# Redesigning a minibinder against a Pinctada imbricata protein

The starting design is a 90-residue helical minibinder that rests mainly through its first and fourth helices on a largely helical target surface. The target is a ribosomal protein eL8/eL30/eS12/Gadd45 domain-containing protein from Pinctada imbricata, possibly just one domain of it.

Target sequence: MTLTDCENMEFKSSAESRSSFNVGEALLQTVELAMVDSRLVCGTFQSADMLSTCPESITLCILPDYKEDSDVSILIQHKLIEAYCWENDIPVIKVNGVAGLQKVVSLKNDQNNNANTDLSCLLIQDKEEMAECERMLSKYYWGLVHDNVDPHPVIQLPV

Starting binder: NLLKSFDEFAEIFSLLEESGGSSKLSKLGEYFIKKHKEAKKKIEENENEEEVVKIYFQKFIDDLEELKKSGELPSEIIDEIKELFKILLQ

Modelled complex:
Amino acid sequence: MTLTDCENMEFKSSAESRSSFNVGEALLQTVELAMVDSRLVCGTFQSADMLSTCPESITLCILPDYKEDSDVSILIQHKLIEAYCWENDIPVIKVNGVAGLQKVVSLKNDQNNNANTDLSCLLIQDKEEMAECERMLSKYYWGLVHDNVDPHPVIQLPV
Amino acid sequence: NLLKSFDEFAEIFSLLEESGGSSKLSKLGEYFIKKHKEAKKKIEENENEEEVVKIYFQKFIDDLEELKKSGELPSEIIDEIKELFKILLQ
């Protein structure tokens, strides 16, 4: 009887911890680490430039979800980036908005920050030894691909 | 402003074109840039710039349809891009 209770509690905790909160936290940690490592590319046009120049160096593309937006032009630009990432086998993760990303960028003080940091598109560049949060994101993404999940979920970033 | 969007697309396609000649998106970028140059020349000769831009956007949409028929890119990606361009033009 006591053993059954312990097993039950472990299953609940593990499933809930893994399904929603950890992905958003892993994403923010990944962006933070990329900033510290100077591996973060910000901006739609800057990202397009990096993708054309050195696509093999890119491990992840992060796009805010603008589906209900008013600016169709930005949606088209993002679809072109998505198509290019698909052609180069670069994972794309969509997020609920830029608020969580802006919080991370702002907390790193103003050493390299302009008031106008463009968060419309982010790229994470590769490094030889990936951190655990980056491994978790890779495992998450390729798990969706393996399971033929379509469409991929929009990730809710912690605020 | 439709002309501003037209110019911005030319810029992003130009940046993506650097990826090399083997990319199908790079070749599509060449098509857009050629049409953009032709449209700008017509605008210099014609006062109705919105009409010219719409005509050349439609020509590019026709290029996307031809790519879809060739099967070089996934139909779903081409269809999504085409629908967004159509919304932009309405």

The binder's helix 1 lies across target Phe45, Ala48, Gln77 and Leu80, and the following loop hydrogen-bonds to target Tyr84 and Glu87. Helix 4 covers target Val72, Leu75, Ile76 and Lys79. All structures and binding effects here are computed and would need confirming by experiment.

## p.Ser5Ala and p.Ser19Gly

With p.Ser5Ala and p.Ser19Gly, the predicted hold on the target is neither tighter nor looser. Binder Ser5 gives up its hydrogen bond to target Ser73, and Ser19 its bond to target Tyr84. Both hydroxyls seem dispensable, perhaps because water can replace them. The starting sequence remains the working design.

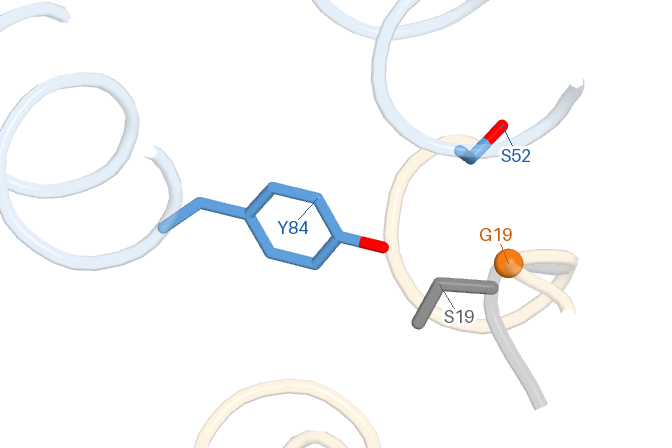
The p.Ser19Gly site beside target Ser52 and Tyr84, with the old side chain gray, the new residue orange and target residues blue. Dashes in these pictures mark polar contacts in a single prediction; the discussion ignores those that don't recur across predictions.

## p.Glu8Lys and p.Leu15Phe

If p.Glu8Lys and p.Leu15Phe are applied, predicted binding stays flat. Binder Lys8 loses the glutamate's packing on target Phe45 and its hydrogen bond to Gln77. Phe15 still covers target Phe45, Ala48 and Asp49, though without the backbone hydrogen bond to Ser52. Neither change is kept.

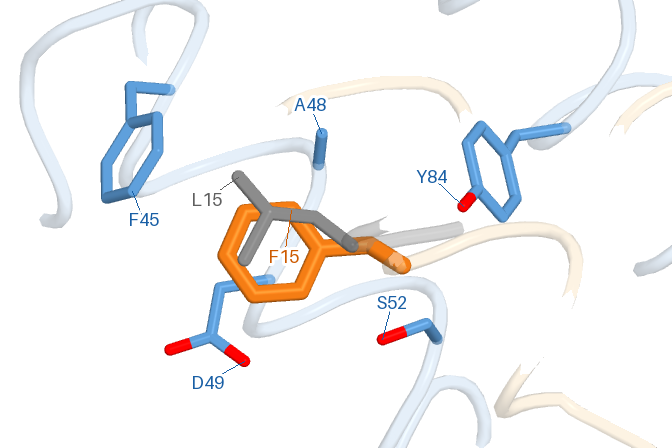
The p.Leu15Phe change among target Phe45, Ala48, Asp49, Ser52 and Tyr84.

## p.Ser5Asp and p.Glu11Lys

In the presence of p.Ser5Asp and p.Glu11Lys, modelled binding appears unaffected. Binder Asp5 only grazes target Ser73, while Lys11 leans on target Phe45 as the glutamate did. That contact probably uses the aliphatic stem common to both residues, whatever their charge. The working design stands.

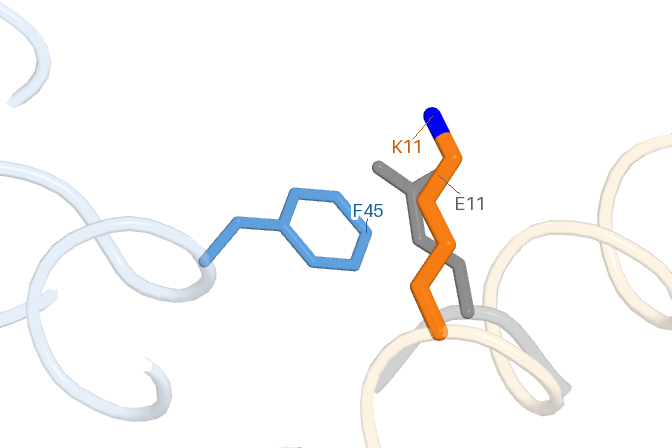
The p.Glu11Lys change beside target Phe45.

## p.Leu15Gln and p.Pro74Phe

Given p.Leu15Gln and p.Pro74Phe, the candidate is expected to fall short of the working design. Binder Gln15 keeps the backbone bond to target Ser52 but leaves Phe45. Phe74 abandons the proline's seat on target Trp86 and merely brushes Glu87. Either loss of nonpolar packing could be responsible, and both changes are dropped.

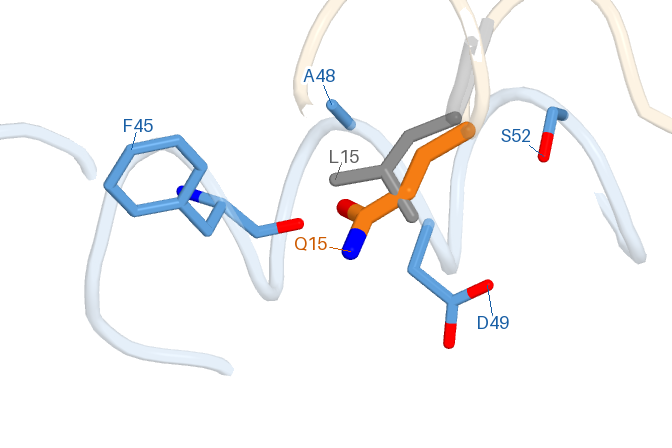
The p.Leu15Gln change with target Phe45, Ala48, Asp49 and Ser52.

## p.Ser19Gly and p.Gly21Arg

Together, p.Ser19Gly and p.Gly21Arg are predicted to favor binding. Binder Gly19 again forfeits the bond to target Tyr84, but Arg21 reaches from a previously idle loop position to form a salt bridge with target Glu56. Since Gly19 featured in an earlier tie, the arginine is the likelier contributor, although glycine may help the loop place it. Both enter the working design.

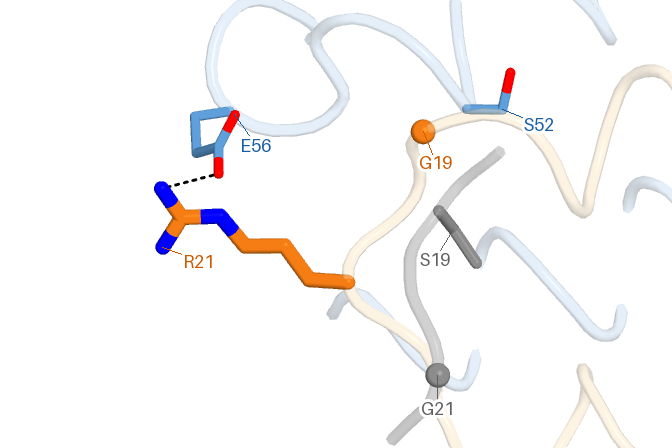
The p.Gly21Arg and p.Ser19Gly changes near target Ser52 and Glu56, with the old binder laid onto the new pose.

## p.Leu15Met and p.Leu73Phe

With p.Leu15Met and p.Leu73Phe, the predicted hold is looser. Binder Phe73 gains packing on target Ala83 and Trp86, but Met15 loses target Phe45 and the backbone bond to Ser52. The pair is rejected. Leucine and phenylalanine at position 15 reach the target's ring, whereas glutamine and methionine do not, suggesting that this contact matters.

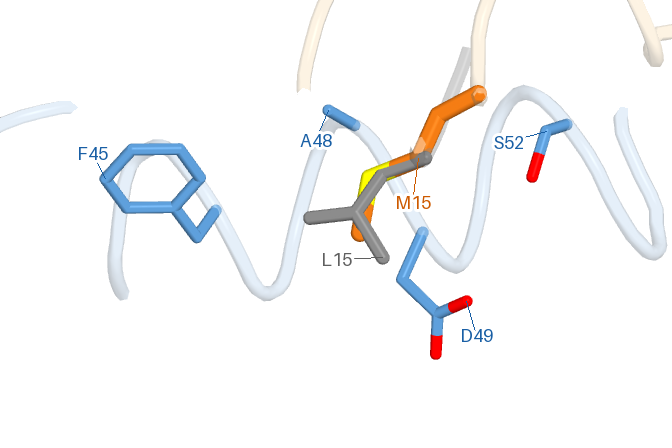
The p.Leu15Met change against target Phe45, Ala48, Asp49 and Ser52.

## p.Ser22Ala and p.Ile87Lys

If p.Ser22Ala and p.Ile87Lys are applied, predicted binding goes up. Binder Ala22 lets go of target Tyr84. Lys87 preserves the isoleucine's packing on target Val72 and adds a hydrogen bond to the backbone of target Glu68. Lysine plausibly suits this spot because its stem covers the valine while its amine reaches a loop carbonyl. Both changes are carried forward.

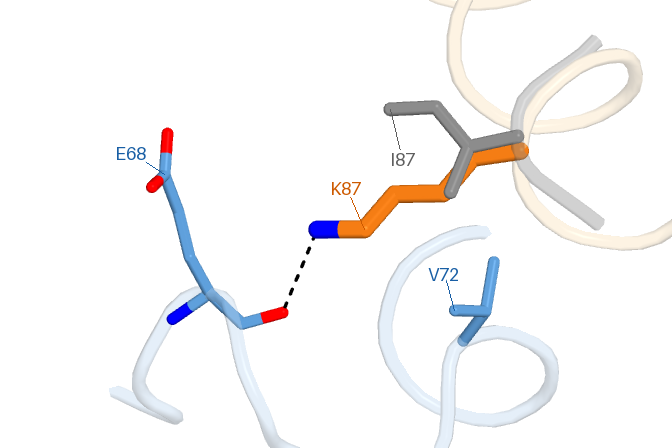
The p.Ile87Lys change with target Glu68 and Val72.

## p.Glu8Lys and p.Phe9Lys

In the presence of p.Glu8Lys and p.Phe9Lys, modelled binding appears greatly diminished. Binder Lys8 again loses its hold on target Phe45 and Gln77. Lys9 hydrogen-bonds to target Ser73, but puts a charge beside Ile76, where a hydrophobic ring sat. Lys8 was tolerated in another pairing, so suspicion falls mainly on Lys9. Both are discarded.

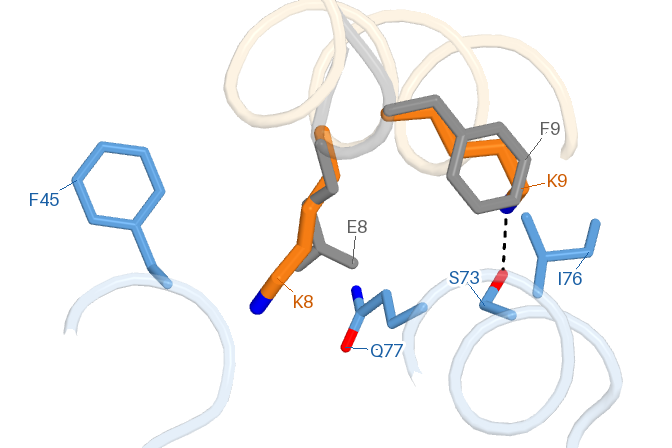
The p.Phe9Lys and p.Glu8Lys changes near target Phe45, Ser73, Ile76 and Gln77.

## p.Phe9Ile and p.Leu84Ala

Given p.Phe9Ile and p.Leu84Ala, the candidate is expected to roughly equal the working design. Both smaller residues retain target Ile76, with Ile9 releasing target Ser73 and Gln77, and Ala84 releasing Leu75 and Lys79. Binder Ile12 gains target Thr44 and Leu80, which may compensate. Neither change is adopted.

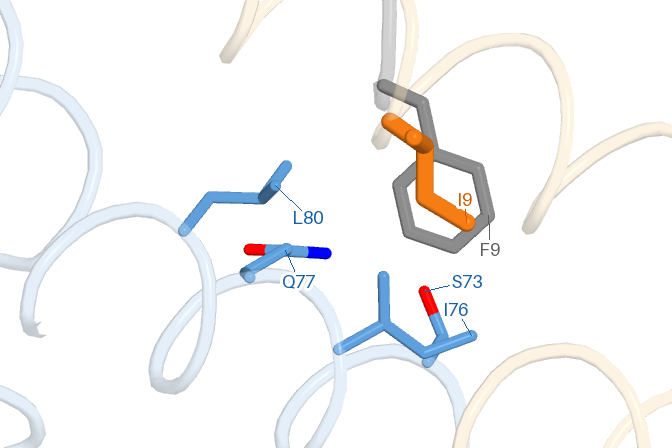
The p.Phe9Ile change among target Ser73, Ile76, Gln77 and Leu80.

## p.Leu84Ile and p.Lys87Ala

Applied to the working design, p.Leu84Ile and p.Lys87Ala strongly disfavor predicted binding. Binder Ile84 keeps the leucine's partners, but Ala87 is too short for target Glu68 or Val72. Across the interface, binder Glu8 and Leu15 also lose their hydrogen bonds. Removing the lysine is the more evident cause, though a β-branched residue at position 84 could contribute. Neither is kept.

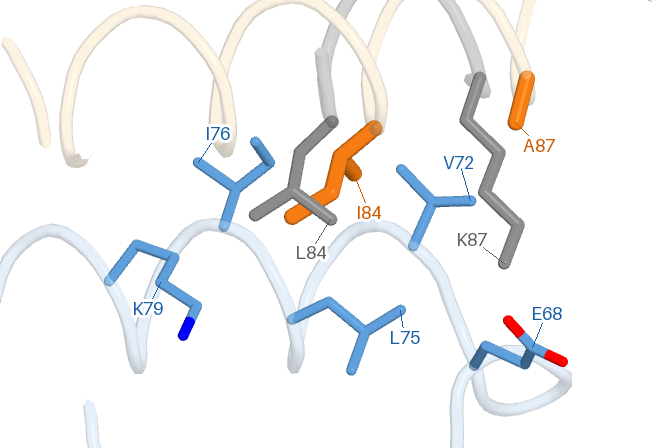
The p.Leu84Ile and p.Lys87Ala changes with target Glu68, Val72, Leu75, Ile76 and Lys79.

## p.Arg21Tyr and p.Leu28Ala

With p.Arg21Tyr and p.Leu28Ala, the predicted hold is looser. Binder Arg21 packed on target Pro55 and paired with Glu56, whereas the uncharged tyrosine only skims them. Ala28 loses a marginal contact with target Leu80. The missing salt bridge is a reasonable explanation, and the working design stands.

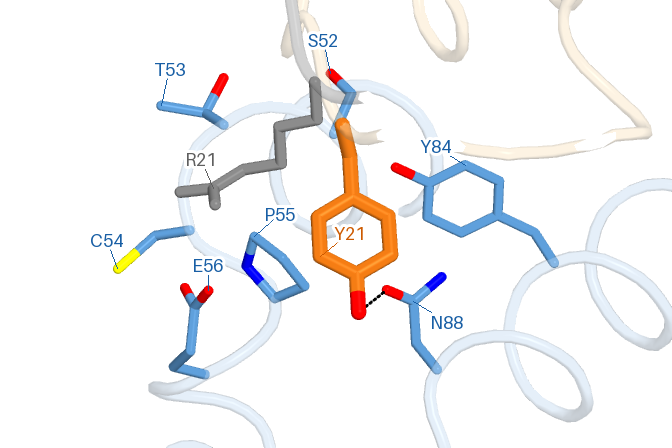
The p.Arg21Tyr change near target Ser52, Pro55, Glu56 and Tyr84.

## p.Glu8Leu and p.Lys87Glu

If p.Glu8Leu and p.Lys87Glu are applied, predicted binding goes down. Binder Leu8 packs on target Phe45 and Gln77 but cannot hydrogen-bond. The binder's new Glu87 still covers target Val72, yet has no donor for the Glu68 backbone and brings negative charge toward an acidic residue. Covering the valine may therefore be only part of the lysine's job. The pair is dropped.

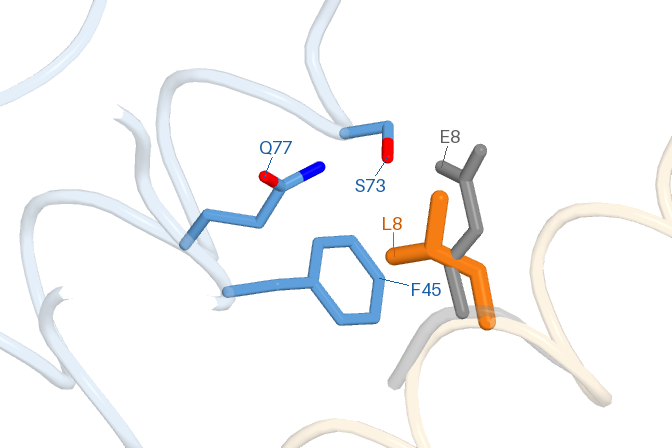
The p.Glu8Leu change with target Phe45, Ser73 and Gln77.

## p.Arg21Tyr and p.Lys24Ala

In the presence of p.Arg21Tyr and p.Lys24Ala, modelled binding appears sharply diminished. Binder Tyr21 now packs on target Ser52, Pro55 and Tyr84 and makes a backbone hydrogen bond with Asn88, but the Glu56 salt bridge is again absent. Ala24 keeps the backbone bond to target Glu87. The contacts do not explain why this drop is so large. Both changes are rejected.

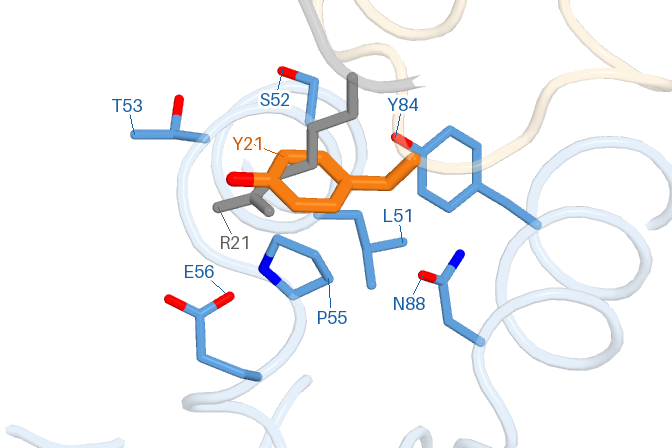
The p.Arg21Tyr change among target Ser52, Pro55, Glu56, Tyr84 and Asn88.

## p.Phe13Leu and p.Glu17Gln

Given p.Phe13Leu and p.Glu17Gln, the candidate is expected to bind less well than the working design. Binder Leu13 still meets target Leu80, but Gln17 loses the glutamate's hydrogen bond to target Tyr84. A carboxylate may be the better acceptor for that hydroxyl, although the smaller residue at position 13 also coincides with repacking along helix 1. Neither is retained.

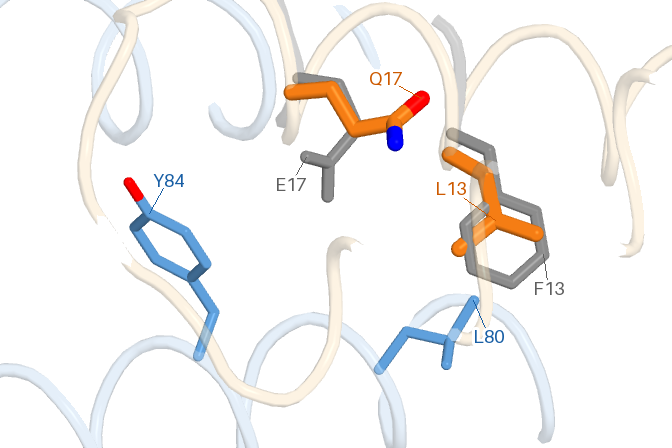
The p.Phe13Leu and p.Glu17Gln changes with target Leu80 and Tyr84.

## p.Phe9Ile and p.Ile12Leu

Together, p.Phe9Ile and p.Ile12Leu are predicted to favor binding. Binder Ile9 again narrows its contact to target Ile76. Leu12 keeps target Phe45 and Gln77 and adds Ala48 and Leu80, bridging the target's helices. Leucine branches farther from the backbone and may fill this groove better, possibly using room the phenylalanine vacates. Both join the working design.

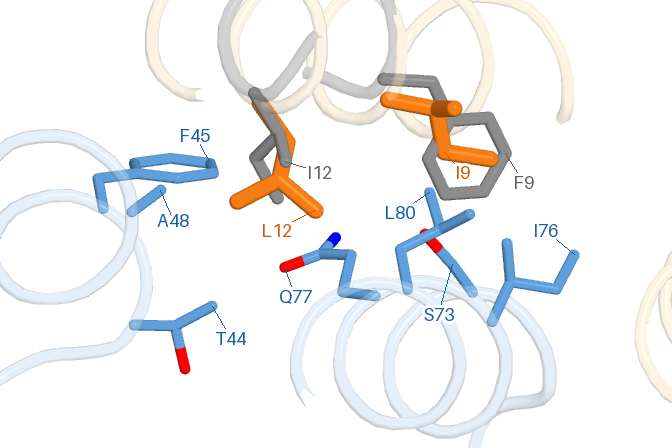
The p.Ile12Leu and p.Phe9Ile changes beside target Phe45, Ala48, Ile76, Gln77 and Leu80.

## p.Ile9Leu and p.Glu18Lys

With p.Ile9Leu and p.Glu18Lys, the predicted hold is about the same. Binder Leu9 covers target Ile76 as isoleucine did. Lys18 turns a like-charge approach to target Asp49 into a salt bridge and packs on Thr53, while binder Leu12 slips off target Ala48. That loss may offset the gain, or the salt bridge may add little. The changes are not kept.

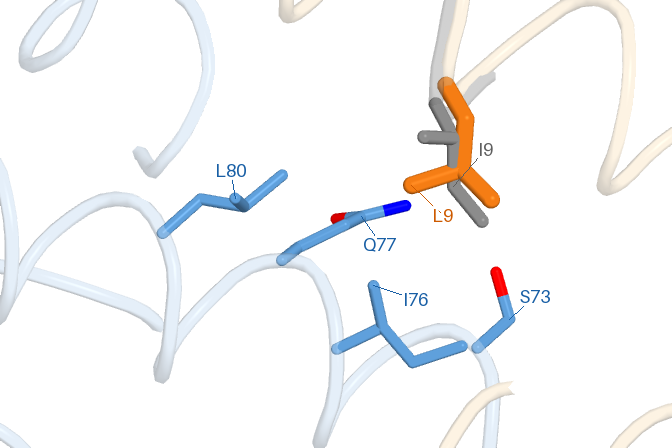
The p.Ile9Leu change near target Ser73, Ile76, Gln77 and Leu80.

## The final design and what this target wants

The best design carries p.Phe9Ile, p.Ile12Leu, p.Ser19Gly, p.Gly21Arg, p.Ser22Ala and p.Ile87Lys. It is predicted to bind far better than the start, with a confidently modelled interface.

Final binder: NLLKSFDEIAELFSLLEEGGRASKLSKLGEYFIKKHKEAKKKIEENENEEEVVKIYFQKFIDDLEELKKSGELPSEIIDEIKELFKKLLQ

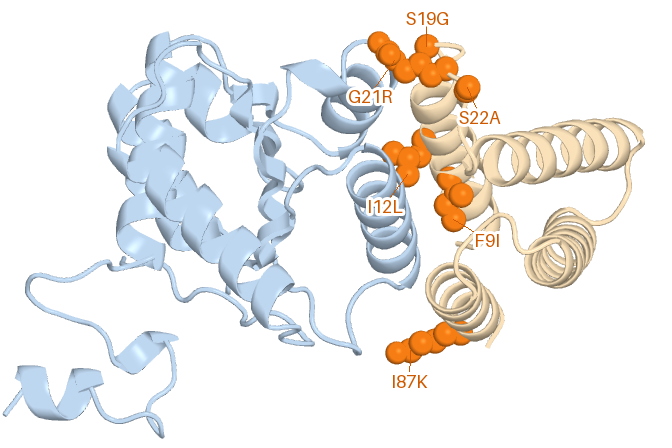
The final complex, with the target pale blue, the binder pale orange and side chains that differ from the start as orange spheres.

The predictions favor a hydrophobic center. On helix 1, that means a nonpolar residue at binder position 9 against target Ile76, leucine at 12 between target Phe45 and Leu80, and a residue at 15 that reaches Phe45. Binder Phe13 and Leu16 extend this surface, while Ile81, Leu84, Phe85 and Leu88 cover the stretch from target Val72 to Leu80.

Around that center, they favor long basic side chains at binder positions 21 and 87, with arginine pairing with target Glu56 and lysine spanning target Val72 to the Glu68 backbone. Binder Glu17 seems worth keeping for target Tyr84, while positions 5, 11 and 19 look tolerant.

The predictions argue against lysine at binder position 9, glutamine or methionine at 15, tyrosine at 21, and alanine or glutamate at 87. Because the changes come in pairs, each of these preferences remains an inference.